How does a small protein grip a surface where greasy side chains, charged groups and backbone polar atoms lie side by side? Covering the greasy parts releases water, but any polar group buried along the way needs a new partner. That is the problem posed by the strands and loops of this target, a transcription elongation factor GreA/GreB C-terminal domain-containing protein from Falsihalocynthiibacter arcticus.

Target sequence: MALRVSIILLYRRCRFFSGKFVVAFGAEVDVMAEDDTRRTFRIVGEDEADPAHGLIAPYSPLGDALLSAELGSIVEWRKPAGTVDLVIVAIRFP

Starting 90-residue minibinder: SKYEVLELVLPSGRKIFIGGEKGLVKGILSDLSQLPPDLSPEEKYEAMIQIVKNAKEREKRKLFKKFLQVVIEEIEEDKREYLEEKAANQ

Here is the predicted structure of the unmutated complex.
């Protein structure tokens, strides 16, 4: 009886996390491309931006694509050389 | 939003999050809810891994499959660490 209740509670958490795992300002985000490339970005203020080290501004093309994206969703990163599809594999708020 | 997040508590006590479309998340939750309540930790790991593998096989988009593969690898790594710690304490 008690073990069944614990398992059910563990498995029923999905709904109250809806909306909490959305990329927002200050988030650290891991993404994965179709070629298995995995990268980490952090959405930071304009004054802190350093794209070479994965610190991106919210209004940059990548920042705009990542903002409001949800865990497990696919976004498009529109680069000059073409569009790359990315899946959000992790979201952290350090 | 069409996306939901499932929190999965592993036998080690660590938490893993599975994000995806509602159908994916509901399917995984349904399969997990049908597991026998008296599984050993090792059996829980194996069942959880197989459930996510089955969900991965049902997914049509490569990137959704890649996300589920990341989840599988995280559960497998946690299982490995759990079993190593258990053996070291015996």
């Amino acid at each position: 009886m008690a073990l069944r209740v614990s398992i059910i509670l563990l498995y029923r958490r999905c709904r109250f996390f809806s909306g909490k795992f959305v990329v927002a300002f200050g988030a650290e985000v891991d993404v994965m491309a179709e070629d298995d490339t995995r990268r980490t970005f952090r959405i930071v203020g304009e004054d802190e931006a350093d794209p070479a080290h994965g610190l991106i501004a919210p209004y940059s093309p990548l920042g705009d694509a990542l903002l409001s994206a949800e865990l497990g969703s696919i976004v498009e990163w529109r680069k000059p050389a073409g569009t790359v599809d990315l899946v959000i594999v992790a979201i952290r708020f350090p | 939003s069409k996306y939901e997040v499932l929190e999965l508590v592993l036998p080690s006590g660590r938490k893993i999050f599975i994000g995806g479309e509602k159908g994916l998340v509901k399917g995984i939750l349904s399969d997990l809810s049908q597991l026998p309540p008296d599984l050993s930790p090792e059996e829980k790991y194996e069942a959880m891994i197989q459930i996510v593998k089955n969900a991965k096989e049902r997914e049509k988009r490569k990137l959704f499959k890649k996300f589920l593969q990341v989840v599988i690898e995280e559960i497998e790594e946690d299982k490995r660490e759990y079993l190593e710690e258990k053996a070291a304490n015996q």

All structures and binding changes here are computed, with none measured in the lab. Each trial makes substitutions in the incumbent, the best binder so far, and is compared with it.

## Trial 1

Q: Rank F17->L, L29->F and L32->A together against the incumbent: which is predicted to bind more strongly?

A: Neither; they look equivalent. On binder strand 2, L17 keeps phenylalanine's contact with target F21. In helix 1, position 29 trades target Y11 for C14 and F16, while A32 newly grazes target L10 and C14. The pose shifts and the exchanges may cancel. The starting design remains the incumbent.

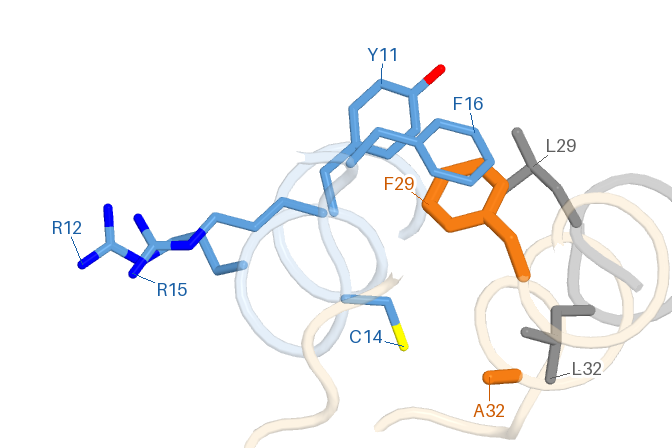
L29->F and L32->A near target Y11, C14 and F16, with old side chains gray, new ones orange and target residues blue. In every panel, a dashed line is a polar contact in that particular model; the description keeps to bonds found in a majority of the models.

## Trial 2

Q: Is predicted binding enhanced by L6->V with F17->P?

A: Yes, enhanced. P17 touches target L71 as well as F21, so its compact ring may suit this hydrophobic patch. On strand 1, position 6 gives up target Y11 and only brushes R12. Binder E7 gains contact with target F21, while binder R61 loses its salt bridge to target D85. Neither substitution can claim sole credit, and both carry forward.

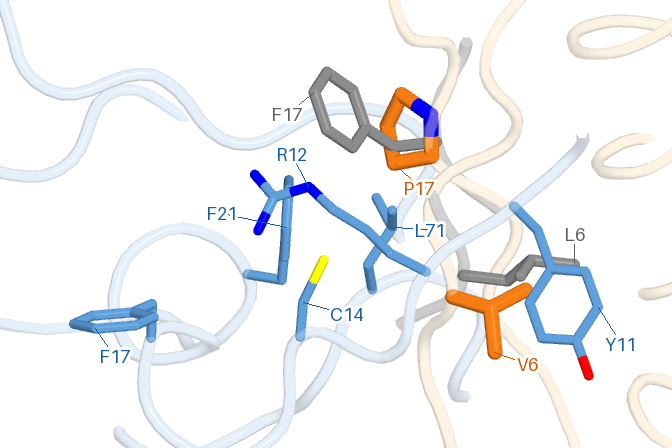
F17->P and L6->V near target Y11, R12, F21 and L71.

## Trial 3

Q: For Y3->S with K66->N, which way does predicted binding move?

A: Sharply downward. In the incumbent, Y3 on strand 1 lies against target E70 and S73, and K66 in helix 3 pairs with target D36. Shortening both and removing the charge could undo two footholds, but the variant has no reliable pose to examine. Both are discarded.

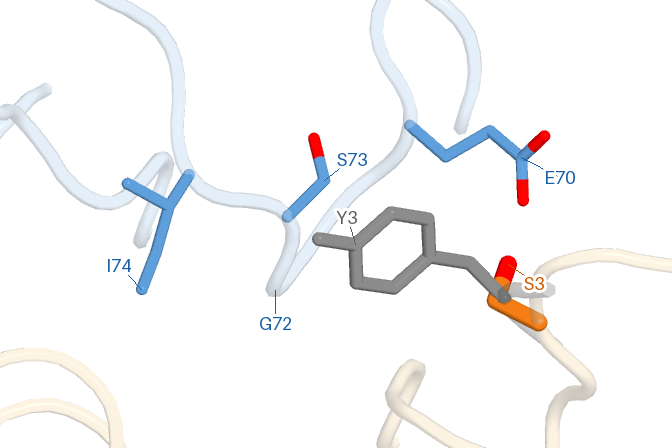
Y3->S overlaid on the earlier pose, beside target E70, G72 and S73.

## Trial 4

Q: Are E4->Q, E7->Y and P17->M expected to make the binder stickier?

A: No, likely much less sticky. Binder E4 and E7, on strand 1, lose salt bridges to target R15 and K20 when made neutral, and Y7 finds no lasting partner. M17 keeps target F21 but not L71, and the pose moves. Any of these losses could contribute. The incumbent stays.

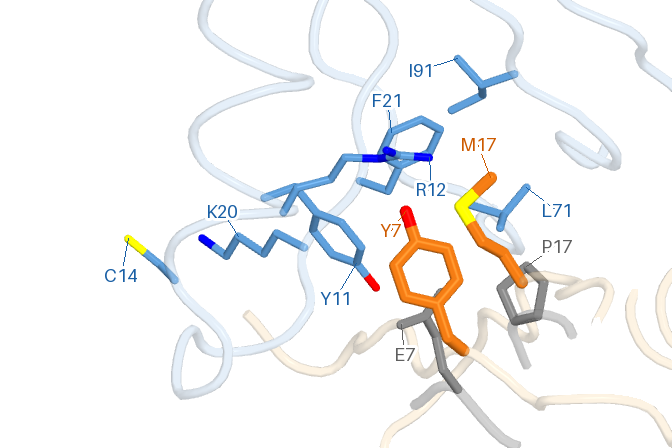
E7->Y and P17->M near target C14, K20, F21 and L71.

## Trial 5

Q: Rank Q34->H with K62->N against the incumbent: which has the stronger predicted binding?

A: The incumbent, so it stays. Binder position 34, in helix 1, is away from the interface in both designs. In helix 3, N62 hydrogen-bonds to target E34, which lysine only grazed, but binder L63 loses target L86. The new bond may not repay the lost packing and positive charge.

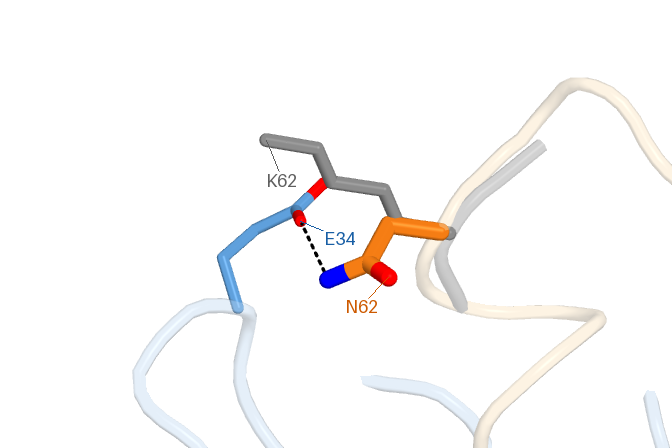
K62->N beside target E34.

## Trial 6

Q: Does F64->R enhance modelled binding?

A: Yes. In helix 3, phenylalanine rested on target I74, whereas arginine lies against target G72 and hydrogen-bonds to its backbone. Glycine leaves backbone accessible, which plausibly rewards a long hydrogen-bond donor. Binder R61 also gains contact with target I74, though two contacts lapse elsewhere. R64 joins the incumbent.

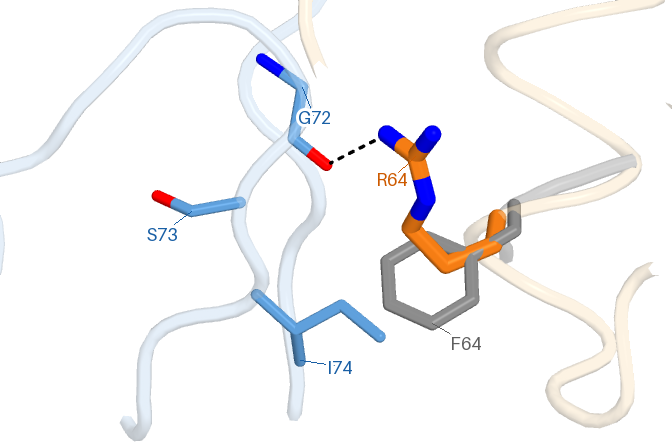
F64->R beside target G72, S73 and I74.

## Trial 7

Q: For V9->E, G27->A and R80->K, what is the direction of any predicted change in binding?

A: Steeply downward. Binder V9, on strand 1, had side-chain and backbone contacts with target L10, while the helical positions 27 and 80 had no steady ones. Charge beside a leucine could be costly, as could a methyl group crowding the binder's fold, but no dependable pose emerges to settle it. None is kept.

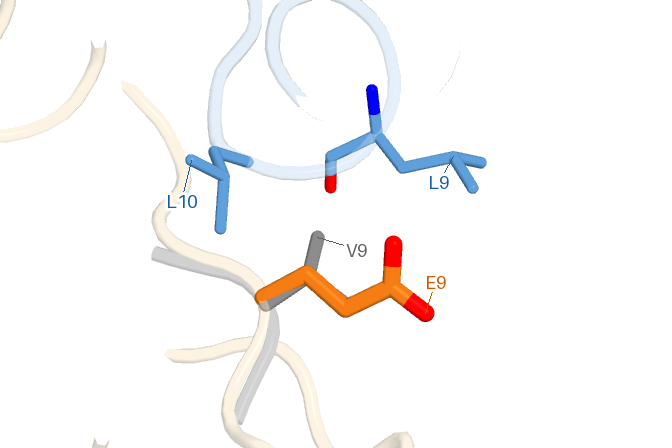
V9->E overlaid on the earlier pose, near target L9 and L10.

## Trial 8

Q: Are V9->N, K26->E and P41->Q predicted to make the binder stickier?

A: Yes, likely stickier. N9 lets go of target L10, and positions 26 and 41, in helices 1 and 2, remain off the interface, so their own contacts explain no gain. The pose shifts, and binder Y3 now packs against target L71 and hydrogen-bonds to the backbone of L71 and G72. This may outweigh the salt bridge and backbone bond lost by binder E4 and V5. All three carry forward.

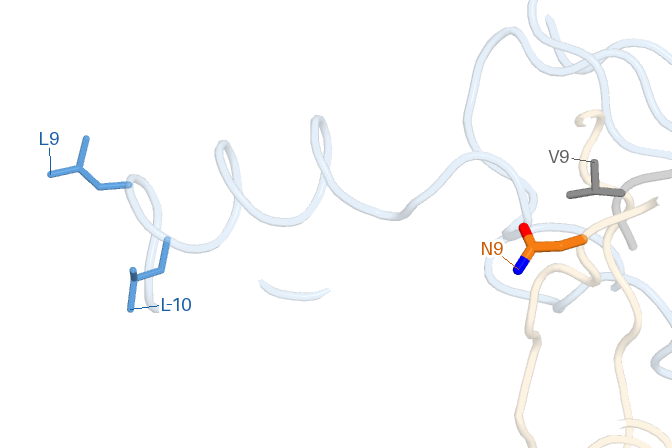
V9->N near target L9 and L10.

## Trial 9

Q: Rank P17->K against the incumbent: which is expected to bind more strongly?

A: The incumbent, by far. Lysine touches target F17 and F21 but loses L71. The binder shifts, and its Y3 loses the backbone bonds to target L71 and G72. This lone substitution, which is rejected, suggests that proline helps seat the binder in a way a flexible, charged chain cannot.

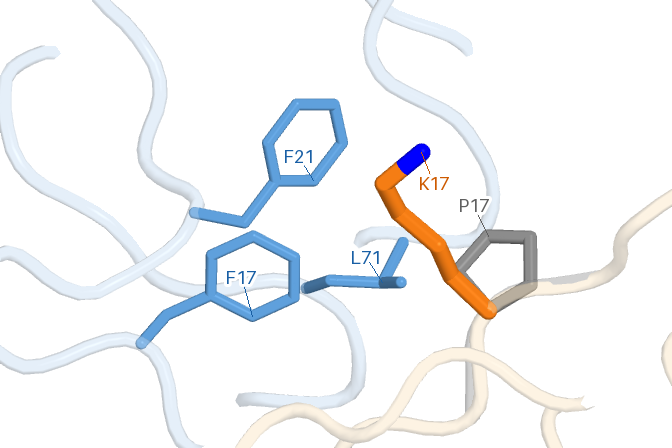
P17->K near target F17, F21 and L71, with the old binder overlaid on the new pose.

## Trial 10

Q: Is computed binding enhanced by R61->T, L63->R and F67->Y?

A: No, greatly diminished. In the incumbent, loop residue R61 touches target I74. From helix 3, L63 nestles among target A33, E34, I74 and D85 through V87, while F67 covers target L71, G72 and V89. Adding a charge and a hydroxyl to these largely nonpolar sites is probably costly, though the variant cannot be placed with confidence. The incumbent stands.

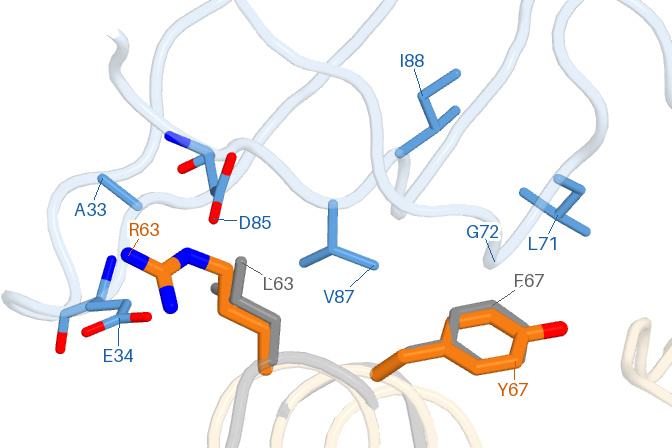
L63->R and F67->Y overlaid on the earlier pose, near target A33, L71, G72 and V87.

## Trial 11

Q: For P17->K with S30->K, which direction does modelled binding take?

A: Downward, by a lot. K17 again misses target L71, and binder E7 loses target K20 and F21 as the pose shifts. Position 30, in helix 1, has no steady contact before or after. P17->K alone gives a large drop, and K30 evidently offers no rescue. Neither is adopted.

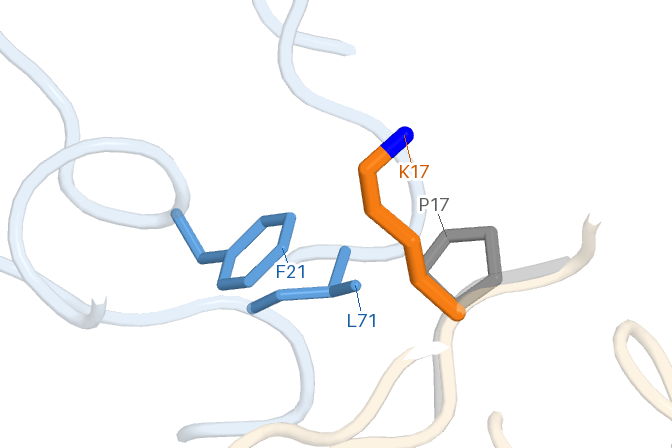
P17->K near target F21 and L71, with the old binder overlaid on the new pose.

## Trial 12

Q: Are P17->L, K66->R and F67->M expected to make the binder stickier?

A: No, likely far less sticky. R66 preserves the salt bridge to target D36, and M67 keeps target G72 and V89 while adding V87. Yet binder positions 17, 67 and 3 all lose target L71 in the shifted pose. Hydrophobicity alone seems insufficient, and the rings may supply the necessary shape. All three are dropped.

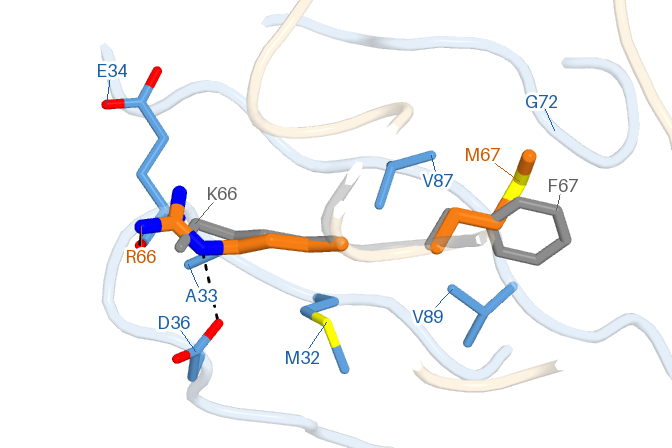
F67->M and K66->R near target D36, G72, V87 and V89, with the old binder overlaid on the new pose.

## Trial 13

Q: Rank P17->R, K62->M and R64->I together against the incumbent: which is predicted to hold more tightly?

A: The incumbent, by a wide margin, and it stays. R17 loses target L71. I64 touches target I74, as arginine does in the incumbent, but its side chain cannot hydrogen-bond to G72. M62 still just brushes target E34. The pose moves and binder Y3 loses backbone bonds, so blame cannot be pinned on one substitution.

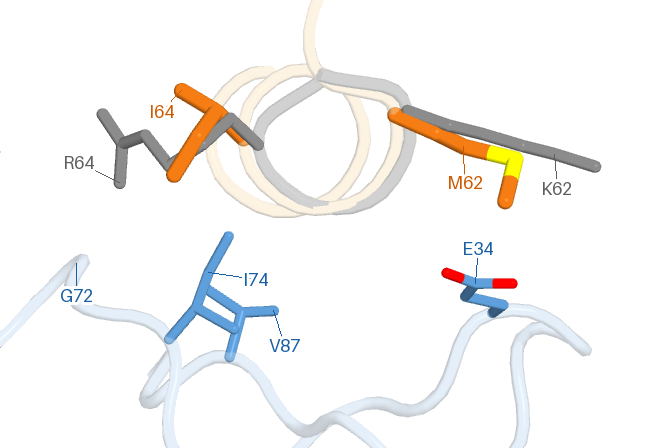
R64->I and K62->M near target E34, G72 and I74, with the old binder overlaid on the new pose.

## Trial 14

Q: Do V5->T, F67->S and V70->A enhance predicted binding?

A: No, it is much diminished. T5, on strand 1, leaves target F21 and merely grazes E70. S67 hydrogen-bonds to the backbone of target G72 but abandons L71 and V89, while A70, in helix 3, still reaches V89. The pose shifts, and one new bond apparently cannot replace so much nonpolar cover. None is retained.

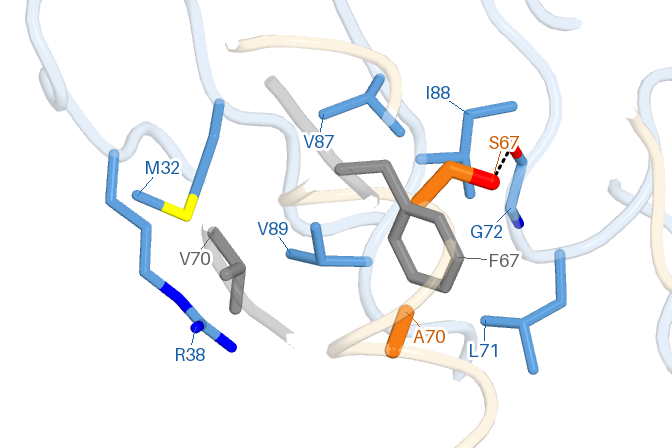
F67->S and V70->A near target L71, G72 and V89.

## Trial 15

Q: For E7->Q with L63->I, which way does computed binding go?

A: Strongly downward. Q7 keeps target F21 and adds C14 but forfeits the salt bridge to K20. I63 loses target A33, and the pose shifts. Both substitutions preserve size, so charge or branching probably matters. The incumbent is unchanged.

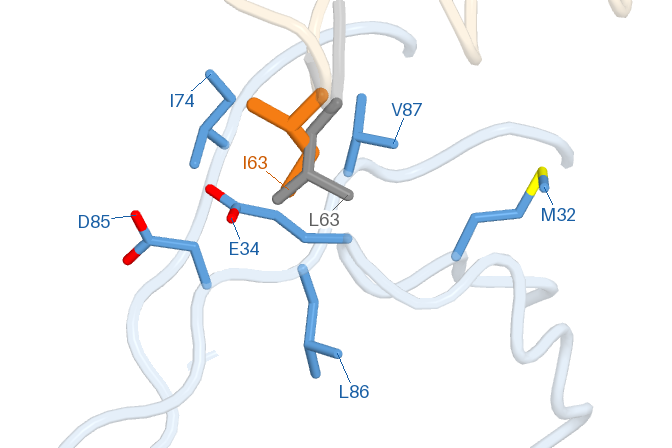
L63->I among target E34, I74, L86 and V87, with the old binder overlaid on the new pose.

## Trial 16

Q: Is Y3->K with L63->W predicted to make the binder stickier?

A: No, likely much less sticky. Lysine removes the ring that lay along target E70, L71 and S73, and tryptophan may overfill leucine's place between target I74 and V87. Without a trustworthy pose, both explanations are guesses. Both substitutions are rejected.

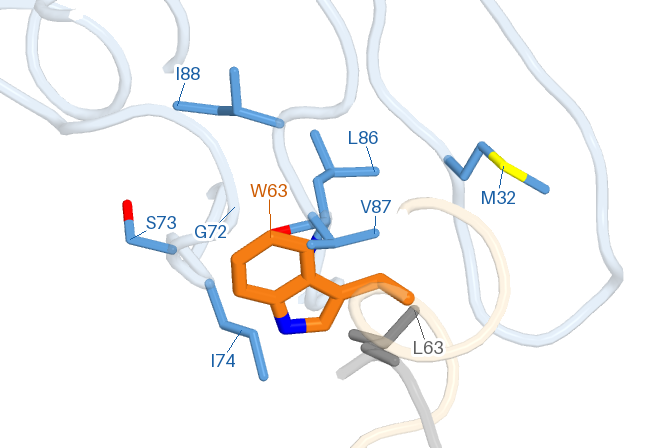
L63->W overlaid on the earlier pose, near target M32, I74 and V87.

## Trial 17

Q: Rank Y3->E, Q50->K and E57->K together against the incumbent: which should bind more strongly in the model?

A: The incumbent, which is kept. E3 surrenders tyrosine's packing and backbone bonds and brings a negative charge close to target E70, probably causing repulsion. The pose shifts, adding some strand 1 contacts. Positions 50 and 57, in helix 2, stay off the interface, making position 3 the likeliest cause.

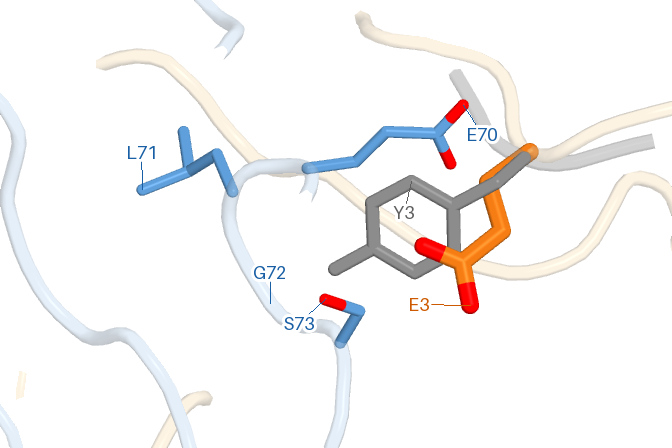
Y3->E beside target E70 through S73, with the old binder overlaid on the new pose.

## Trial 18

Q: Is predicted binding enhanced by L63->V?

A: No, greatly diminished. Valine keeps most of leucine's neighbors but misses target L86. The binder shifts, and its Y3 loses bonds to target L71 and G72. Like isoleucine, valine branches close to the backbone, which may spoil the fit and suits a helix less well. Leucine stays.

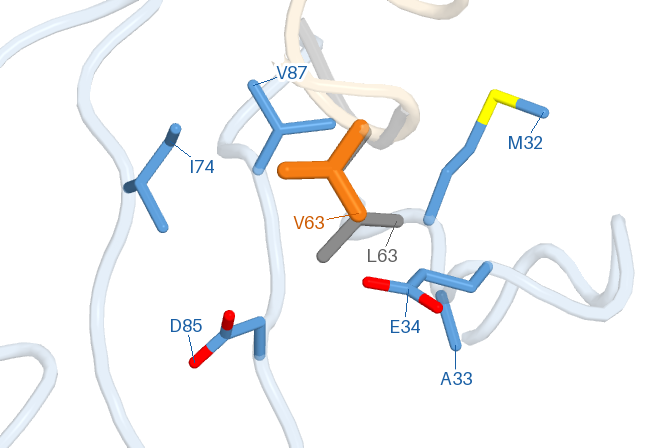
L63->V among target A33, I74, D85 and V87, with the old binder overlaid on the new pose.

## Trial 19

Q: For K66->Q with V70->Q, what direction does predicted binding take?

A: Downward. In a shifted pose, Q66 replaces the salt bridge to target D36 with hydrogen bonds to D36 and the A33 backbone. Q70 still touches target V89 and adds bonds to its backbone and to R38. These may not repay the lost charge pair and the cost of stripping water from two amides. Neither is kept.

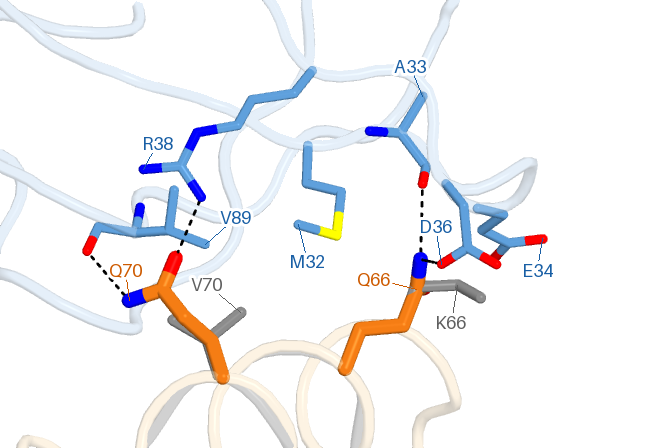
K66->Q and V70->Q near target A33, D36, R38 and V89, with the old binder overlaid on the new pose.

## What the target wants

The best design comes from trial 8 and carries L6->V, V9->N, F17->P, K26->E, P41->Q and F64->R. Its interface is modelled with confidence, and it is predicted to bind far better than the starting design.

Final sequence: SKYEVVELNLPSGRKIPIGGEKGLVEGILSDLSQLPPDLSQEEKYEAMIQIVKNAKEREKRKLRKKFLQVVIEEIEEDKREYLEEKAANQ

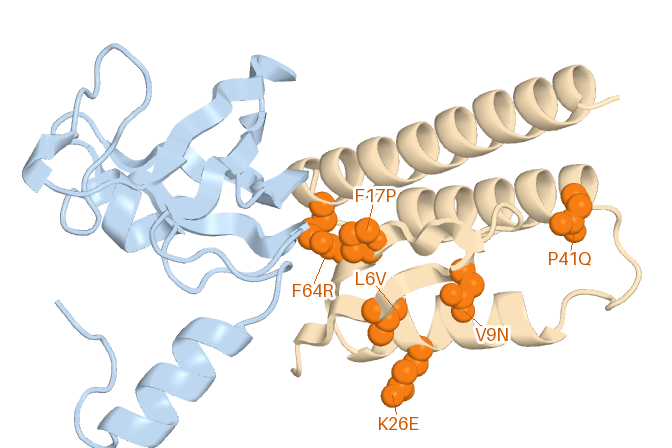
The final complex, with the target pale blue, the binder pale orange and side chains that differ from the start as orange spheres.

On the binder's strands, the predictions favor tyrosine at 3 along target E70 through S73, a compact proline at 17 against target F21 and L71, nonpolar valine at 5 on target F21, and an acid at 7 facing target K20. On helix 3, they favor leucine at 63 between target I74 and V87, arginine at 64 reaching the target G72 backbone, a positive charge at 66 for target D36, phenylalanine at 67 over target L71 and V89, and valine at 70 on target V89. Single substitutions support positions 17, 63 and 64, while the others rest on combined changes.

The predictions argue against long flexible replacements for P17, resizing or rebranching L63, placing an acid beside target E70, and trading salt bridges or nonpolar packing for extra hydrogen bonds.